The target was the 50S ribosomal protein L7ae-like protein from Eubacteriales.

Target sequence: MSSDIPLPAVYVAGLNQSKKLIKGGSARKAFAATDAEEKLVSVLKDLCSDAEIELDCTKTMEELGKLCEIDVGCAVCVVLK

Starting antibody Fv: VH: EVQLVQSGAEVKEPGSSVKVSCKASGGFSYNFVVSWVRQAPGQGLEWMGVIHAYYGAANYAQKFQGRVTITADESTTTVYMELSSLRSDDTALYYCARLRYRYRIDTGVRYYFQPWGQGTLVTVSS VL: AIRMTQSPSSLSASVGDRVTITCRASQSISNYFNWYQQKPGKAPKVLIYGASFLASGVPSRFSGSGSGTDFTLTISRLQPEDFATYYCQQNDPSYSSFGGGTKVEIK

Folding the sequences together gives this model.
Amino acid sequence: MSSDIPLPAVYVAGLNQSKKLIKGGSARKAFAATDAEEKLVSVLKDLCSDAEIELDCTKTMEELGKLCEIDVGCAVCVVLK
Amino acid sequence: EVQLVQSGAEVKEPGSSVKVSCKASGGFSYNFVVSWVRQAPGQGLEWMGVIHAYYGAANYAQKFQGRVTITADESTTTVYMELSSLRSDDTALYYCARLRYRYRIDTGVRYYFQPWGQGTLVTVSS
Amino acid sequence: AIRMTQSPSSLSASVGDRVTITCRASQSISNYFNWYQQKPGKAPKVLIYGASFLASGVPSRFSGSGSGTDFTLTISRLQPEDFATYYCQQNDPSYSSFGGGTKVEIK
């Protein structure tokens, strides 16, 4: 009777929160928008390499905003483990 | 924004089954978890069960175990609730509701139902 | 299953009144606890999530408090649009239960 279902994947938008979650080992995967500033993407590449997680750079700010279910575009987000 | 649109009202005979649909606008990903909640006339909200639409995993309230089946069809982005062996006290407004989350760094993740479908009235004749 | 006992089942109040609604869980729960408002003919609408956090667009006259087994919804200055039925919810994401509801009526 009692069995847990998979929970919704939790996306967290924003550079500062994403960096904390990556460094803390809570991020399963990170996203950087195709139209984000190159310096921001470079920071994320380094963090993701150090944490050995995937960085997806295939989506625009608008697409990431929709993924994170916010009313604005977002340059960076992560999905939690 | 995801919106949930449910099928129309139904009138059913006792002993029959009803299958109510709940279509998600904009599709669903592995992030789409939907509960079914009913409300008999003049009564409160009663949770029936939940499905993760992407994985197809479902869980049911004990009261409805054996009579309710919740399924999902990814190709049509629709969740279904089927209730069998209907009786007059199953007359109710049936809602689908999506599980939404909010993350806060100090408290973690919290969940609530939003959005809700418009409701589907199922009347079981007596 | 966790039973949620809500009180009162109904109350009469005037615009401007302070209204307090309580909800008790049959066993201790974490703050996976929400409050919803429902107006006639409409689906419920979330007011408070995580026991005390206001949902987007909800006026600050609504507040929630409590932990463990005892939870409270307060409306500090009742407005005409607040006459509705209020439901508490325990929502451990794989299971949920609602309180019986509190109908707030105009006096």

Every structure and effect on binding described here is a prediction model's presumably reasonable guess, and none was measured.

The first mutant combined H:Y101N and L:Y95W (H: and L: mark the antibody's heavy and light chains, each numbered sequentially, and target residues have no prefix). In CDR-H3, H:Y101 had rested against V10 and hydrogen-bonded to the backbone of Y11, while L:Y95 in CDR-L3 had no lasting contact. Predicted binding was weaker, so the starting antibody remained the working design. The asparagine still touched V10 but bonded to the backbone of A9 instead, the tryptophan reached M1, and H:R100 gained a salt bridge to E69. These additions may not have made up for losing the ring at H:101 and its bond to Y11.

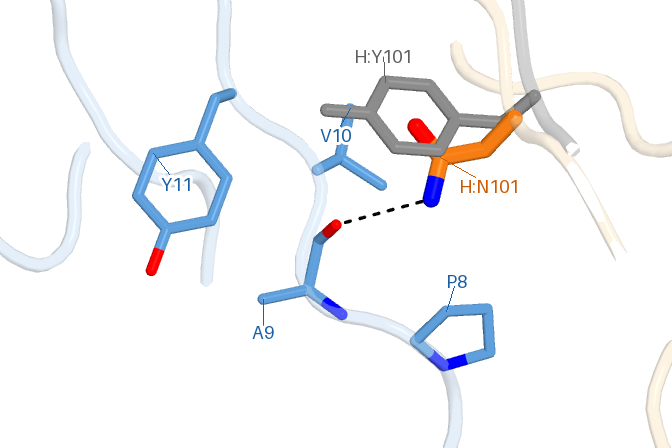
H:Y101N is shown with P8, A9, V10 and Y11, with the old side chain in gray, the new one in orange and target residues in blue. In every panel, a dashed line is a polar contact in that particular model; some don't hold up in repeat predictions, and the text doesn't count them.

Next, H:V33Y in CDR-H1 and H:A57F in CDR-H2 enlarged two small residues that had sat against P8 and I5, respectively. The pair was predicted to weaken binding. The tyrosine touched I5 and P8 and hydrogen-bonded to the backbone of P6 and L7, the phenylalanine met P6, and L:P93 picked up P8. However, H:Y55 lost P6 and H:L99 lost P8, suggesting that the new rings made their contacts by displacing useful neighbors.

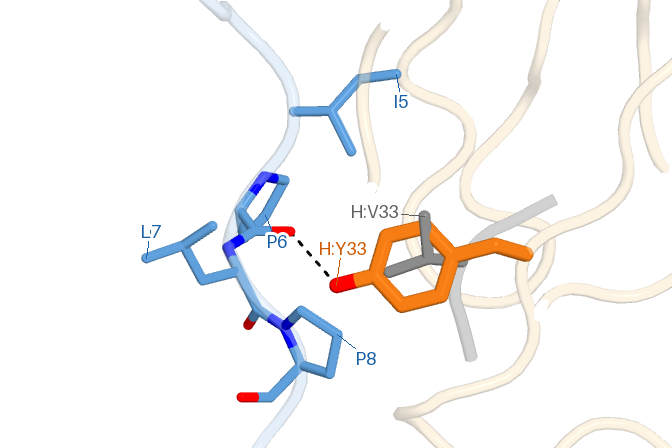
H:V33Y appears beside target residues I5, P6, L7 and P8.

The third mutant carried H:H52F and H:A58T in CDR-H2, along with L:Y95L. H:H52 had leaned on P6, H:A58 had only grazed I5, and L:Y95 had no regular partner. This combination was predicted to be severely damaging. No reliable bound arrangement emerged, so there were no new contacts to interpret. Phenylalanine lacks histidine's hydrogen-bonding nitrogens, which may have mattered, but any of the three mutations could have contributed.

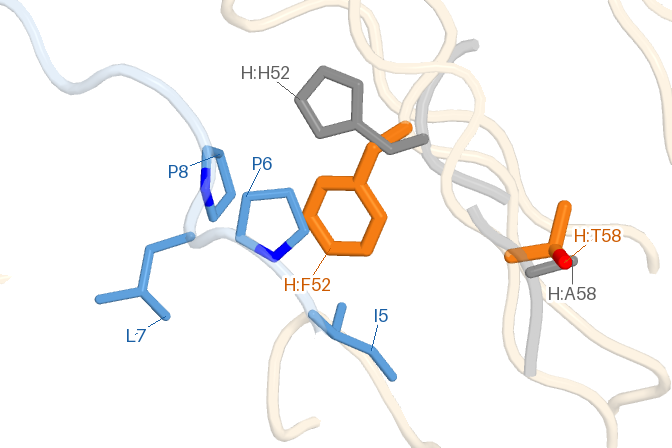
H:H52F and H:A58T are drawn with target residues I5, P6, L7 and P8.

H:N59M, H:L99N and H:Y111L came next. H:N59 in CDR-H2 had brushed M1, S3 and I5, whereas H:L99 and H:Y111 in CDR-H3 had both pressed against P8. Predicted binding was much weaker, and the antibody could not be placed on the target with confidence. Proline's ring suits aliphatic and aromatic partners, so making one partner polar and removing the other's ring plausibly disrupted the pocket around P8.

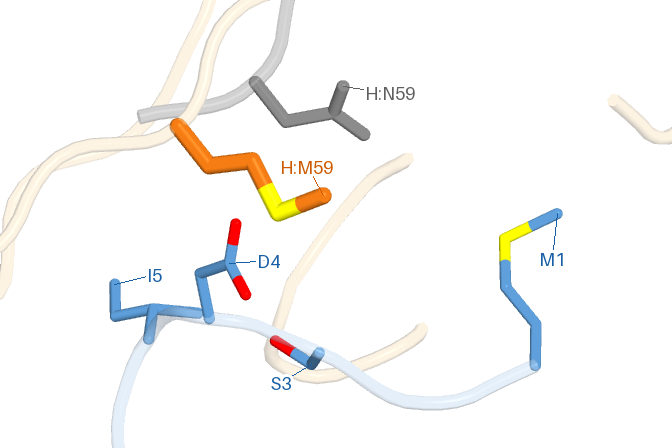
H:N59M is shown near target residues M1, S3, D4 and I5.

The fifth mutant paired H:F28T in CDR-H1 with H:I105P in CDR-H3. H:F28 had made no consistent contact, and H:I105 had skimmed Q17 and K20. Together they were predicted to strengthen binding, and both entered the working design. The threonine did not engage the target and the proline only grazed Q17, so contacts did not explain the gain. Proline restricts the backbone and might have steadied the long CDR-H3 loop.

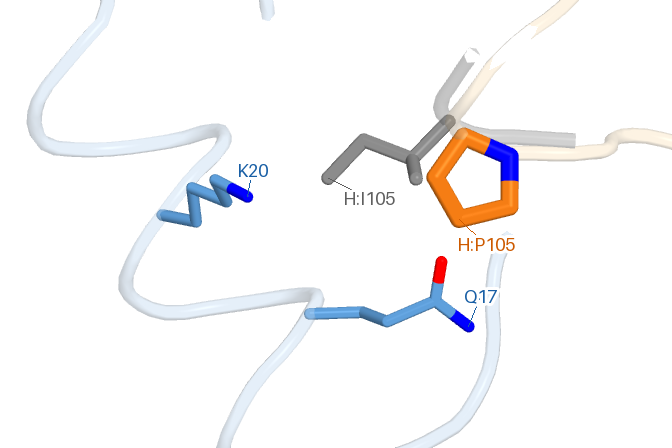
H:I105P appears with target residues Q17 and K20.

On that background, H:L99E replaced the leucine lying against P8, and L:S94N replaced a CDR-L3 serine that touched D4 and hydrogen-bonded to the backbone of I5. The mutations were predicted to weaken binding greatly. The complex was too uncertain to inspect, but burying a carboxylate against a nonpolar proline is generally costly, which made the glutamate the likelier cause.

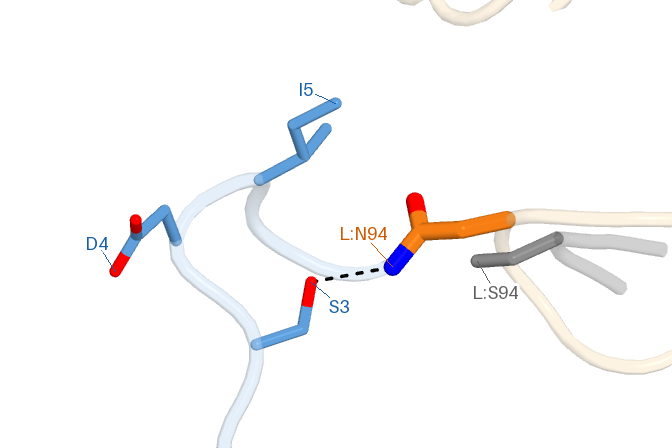
L:S94N is drawn alongside target residues S3, D4 and I5.

The seventh mutant introduced H:F32L in CDR-H1 and H:R100K in CDR-H3. H:F32 had no persistent contact with the target, and H:R100 only just reached E69. This pair was predicted to be advantageous and was carried forward. Neither new side chain held a contact, leaving the gain without a direct explanation. An effect on loop shape was possible, since both positions lay between residues that did touch the target.

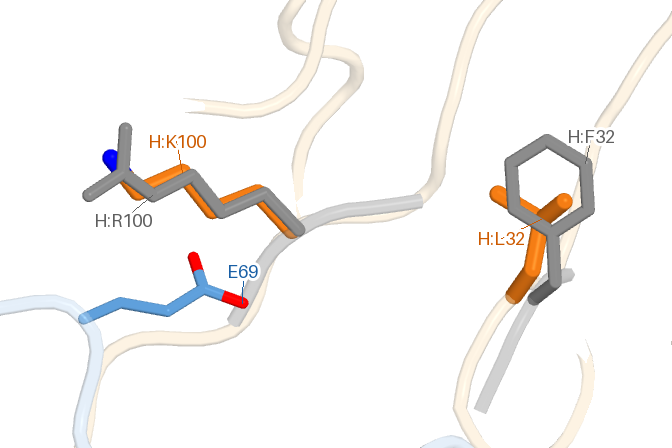
H:R100K and H:F32L are shown with target residue E69.

Two adjacent CDR-H3 residues then changed, through H:R98S and H:L99Y. The arginine had formed a salt bridge with E69, and the leucine had covered P8. Predicted binding was weaker than for the working design. The tyrosine contacted both L7 and P8, and H:Y111 regained its contact with P8, but the serine found no partner. Losing the charge pair probably outweighed the added packing, although the bulkier tyrosine may have carried its own cost.

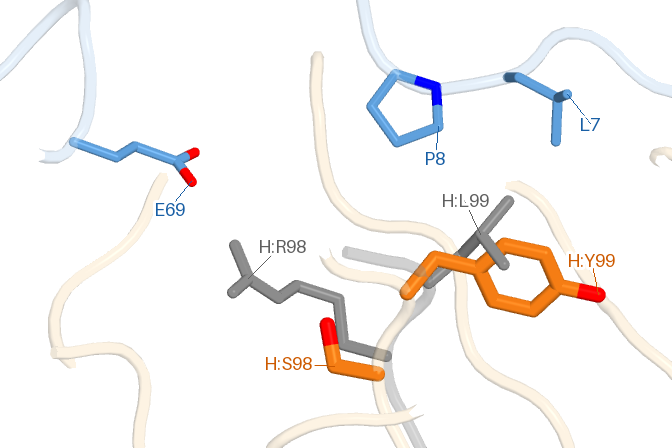
H:L99Y and H:R98S appear with target residues L7, P8 and E69.

The ninth mutant combined H:T28I and H:Y30F in CDR-H1 with L:Y95S. Neither H:T28 nor L:Y95 had a stable contact, and H:Y30, which hydrogen-bonded to Y11 in the starting antibody, by now only brushed the target's R28. Predicted binding was stronger, and the working design took on all three. The isoleucine settled against L67, the phenylalanine lay against Y11, and H:Y101 added a contact with P8, while the serine stayed uninvolved. CDR-H1 seemed to have gained a hydrophobic patch matching L67 and Y11, though no single mutation could be credited.

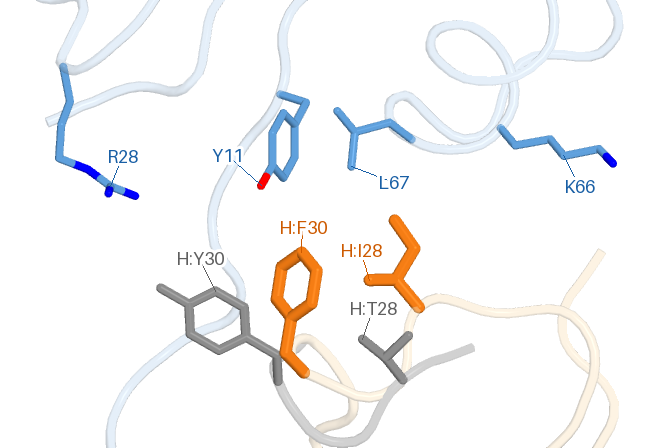
H:Y30F and H:T28I are drawn with target residues Y11, R28, K66 and L67.

H:F30R was then tried with L:S94N. The phenylalanine had been Y11's partner, and the serine had contacted D4 and the backbone of I5. This mutant was predicted to be damaging. The asparagine kept the serine's contacts and added a hydrogen bond to D4, but the arginine made no lasting contact and H:I28 came away from L67. Loss of the hydrophobic patch was the likely reason. That L:S94N fitted here also pointed to H:L99E as the larger problem in the sixth mutant.

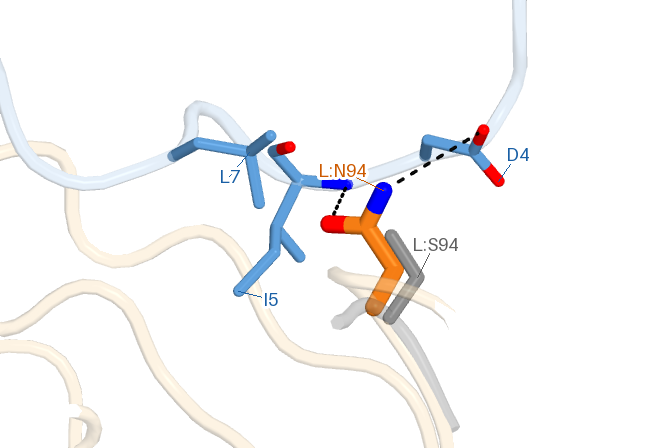
L:S94N is shown beside target residues D4, I5 and L7.

The eleventh mutant placed larger aromatic side chains at two contacts, with H:I28F where isoleucine met L67 and H:H52Y where histidine met P6. Predicted binding was far weaker, with no trustworthy model of the complex. Both mutants with a six-membered ring at H:52 had now behaved this way, hinting that space beside P6 was limited, although neither changed that position alone.

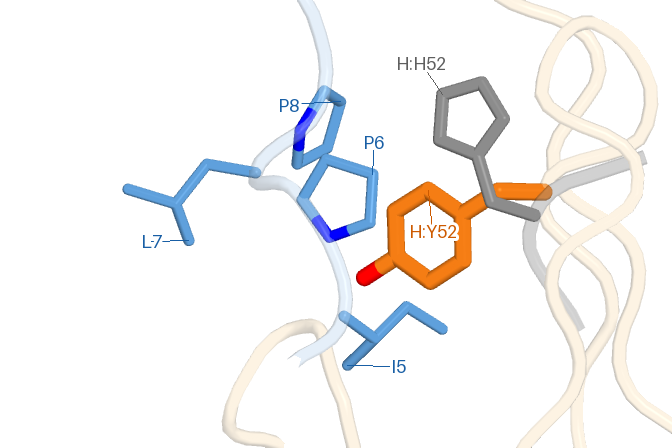
H:H52Y appears with target residues I5, P6, L7 and P8.

H:I28F returned alongside H:F30Y and H:H52N, altering the residues that touched L67, Y11 and P6, respectively. The set was predicted to weaken binding. H:F28 reached K66 and L67, H:Y30 touched Y11 and L67, and H:N52 stayed against P6 while hydrogen-bonding to its backbone. Elsewhere, H:Y101 lost P8. The bulkier CDR-H1 may have shifted the central fit, but the contacts gave no clear cause. A well-defined complex with asparagine at H:52 was consistent with that site accommodating compact side chains.

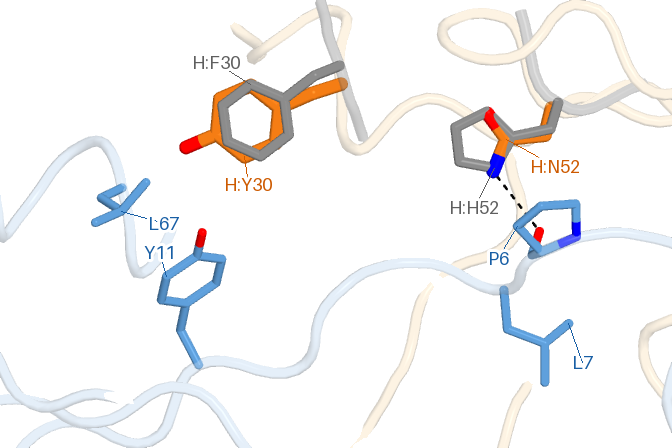
H:H52N and H:F30Y are drawn with target residues P6, L7, Y11 and L67.

In the thirteenth mutant, H:I28F was paired with H:V109L in CDR-H3. The isoleucine had rested on L67 and the valine on V10. Binding was predicted to be weaker. The leucine still touched V10, but the phenylalanine had no steady partner and H:Y111 lost its contact with L7. Extra hydrophobic bulk at one or both positions apparently disturbed the existing fit.

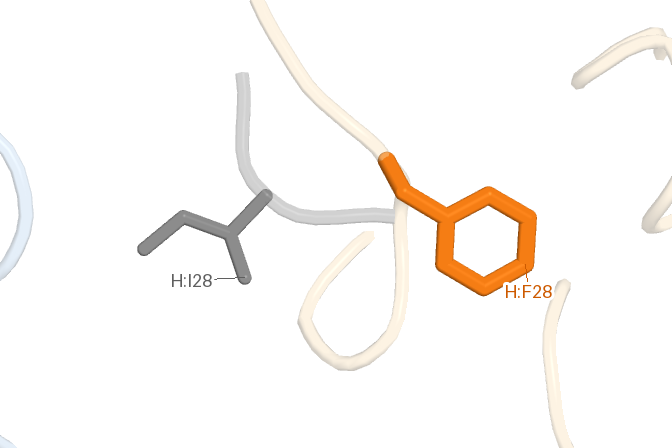
H:I28F is shown with the old antibody laid onto the new pose and no target residue close enough to draw.

H:Y55R and H:Y101T replaced two tyrosines. H:Y55 in CDR-H2 had lain against P6, while H:Y101 had spanned P8 and V10 and bonded to the backbone of Y11. The exchange was predicted to be damaging. Both new side chains kept the packing partners, but the bond to Y11 disappeared, as did the one from L:S94 to I5. Like asparagine earlier, threonine at H:101 was probably too short to reach the Y11 backbone.

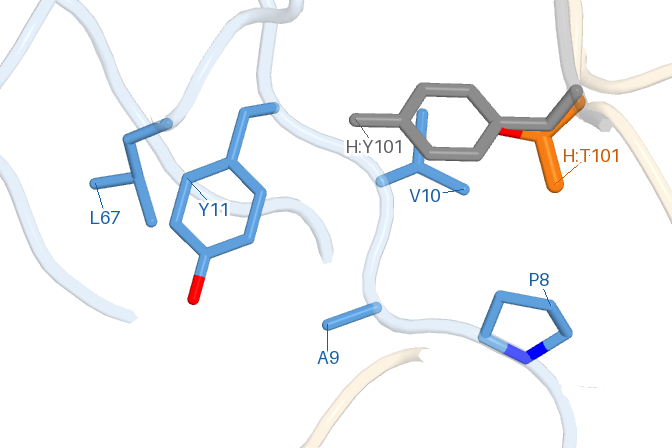
H:Y101T appears among target residues P8, A9, V10, Y11 and L67.

The fifteenth mutant carried H:I28M and H:Y103Q. H:I28 had contacted L67, and H:Y103 in CDR-H3 had nestled against V12, L21 and L80. These mutations were predicted to weaken binding and were not kept. The methionine touched both K66 and L67, while the glutamine contacted V10 and V12 but no longer L21 or L80. A flexible polar side chain was probably a poor substitute for a broad ring on this hydrophobic surface, where strand and helix residues met.

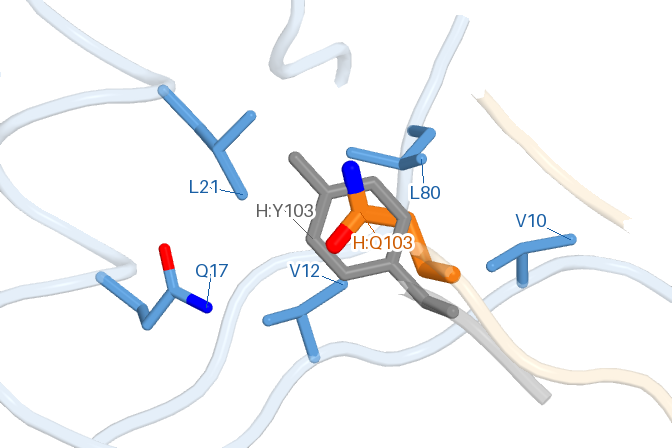
H:Y103Q is drawn with target residues V10, V12, Q17, L21 and L80.

The best design overall was the ninth mutant, whose predicted binding was much stronger than the starting antibody's and whose interface was modelled with confidence. Relative to the start, it carried H:F28I, H:Y30F, H:F32L, H:R100K, H:I105P and L:Y95S.

Final sequence: VH: EVQLVQSGAEVKEPGSSVKVSCKASGGISFNLVVSWVRQAPGQGLEWMGVIHAYYGAANYAQKFQGRVTITADESTTTVYMELSSLRSDDTALYYCARLKYRYRPDTGVRYYFQPWGQGTLVTVSS VL: AIRMTQSPSSLSASVGDRVTITCRASQSISNYFNWYQQKPGKAPKVLIYGASFLASGVPSRFSGSGSGTDFTLTISRLQPEDFATYYCQQNDPSSSSFGGGTKVEIK

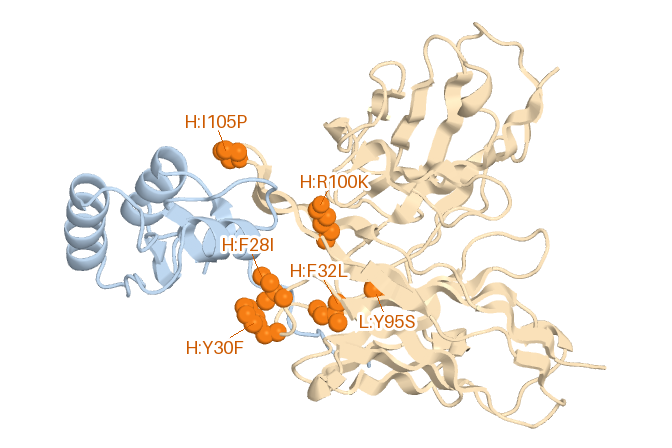
The whole final complex is shown with the target in pale blue, the antibody in pale orange and the side chains that differ from the start as orange spheres.

Because mutations always came in groups, the preferences of single positions remained inferences. The predictions favored a close, mostly nonpolar fit around the target's loop from D4 to A9. Small H:V50 and H:A57 met I5, compact H:H52 and aromatic H:Y55 met P6, H:Y111 and L:P93 met L7, and aliphatic H:V33 and H:L99 met P8. Hydrogen bonds from L:S94, H:N31 and H:Y101 held the target's backbone at I5, A9 and Y11. Beyond that loop, the favored design placed a ring at H:103 against V12, L21 and L80, valine at H:109 against V10, isoleucine at H:28 against L67, phenylalanine at H:30 against Y11, and a positive charge at H:98 opposite E69.

The predictions argued most strongly against mutants with polar or charged replacements for H:L99 that lacked a ring, or with larger rings at H:52. They also disfavored those that shortened H:Y101 or H:Y103, removed the salt bridge, put a charge at H:30, or added bulk where smaller residues already fitted, even when that bulk made new contacts.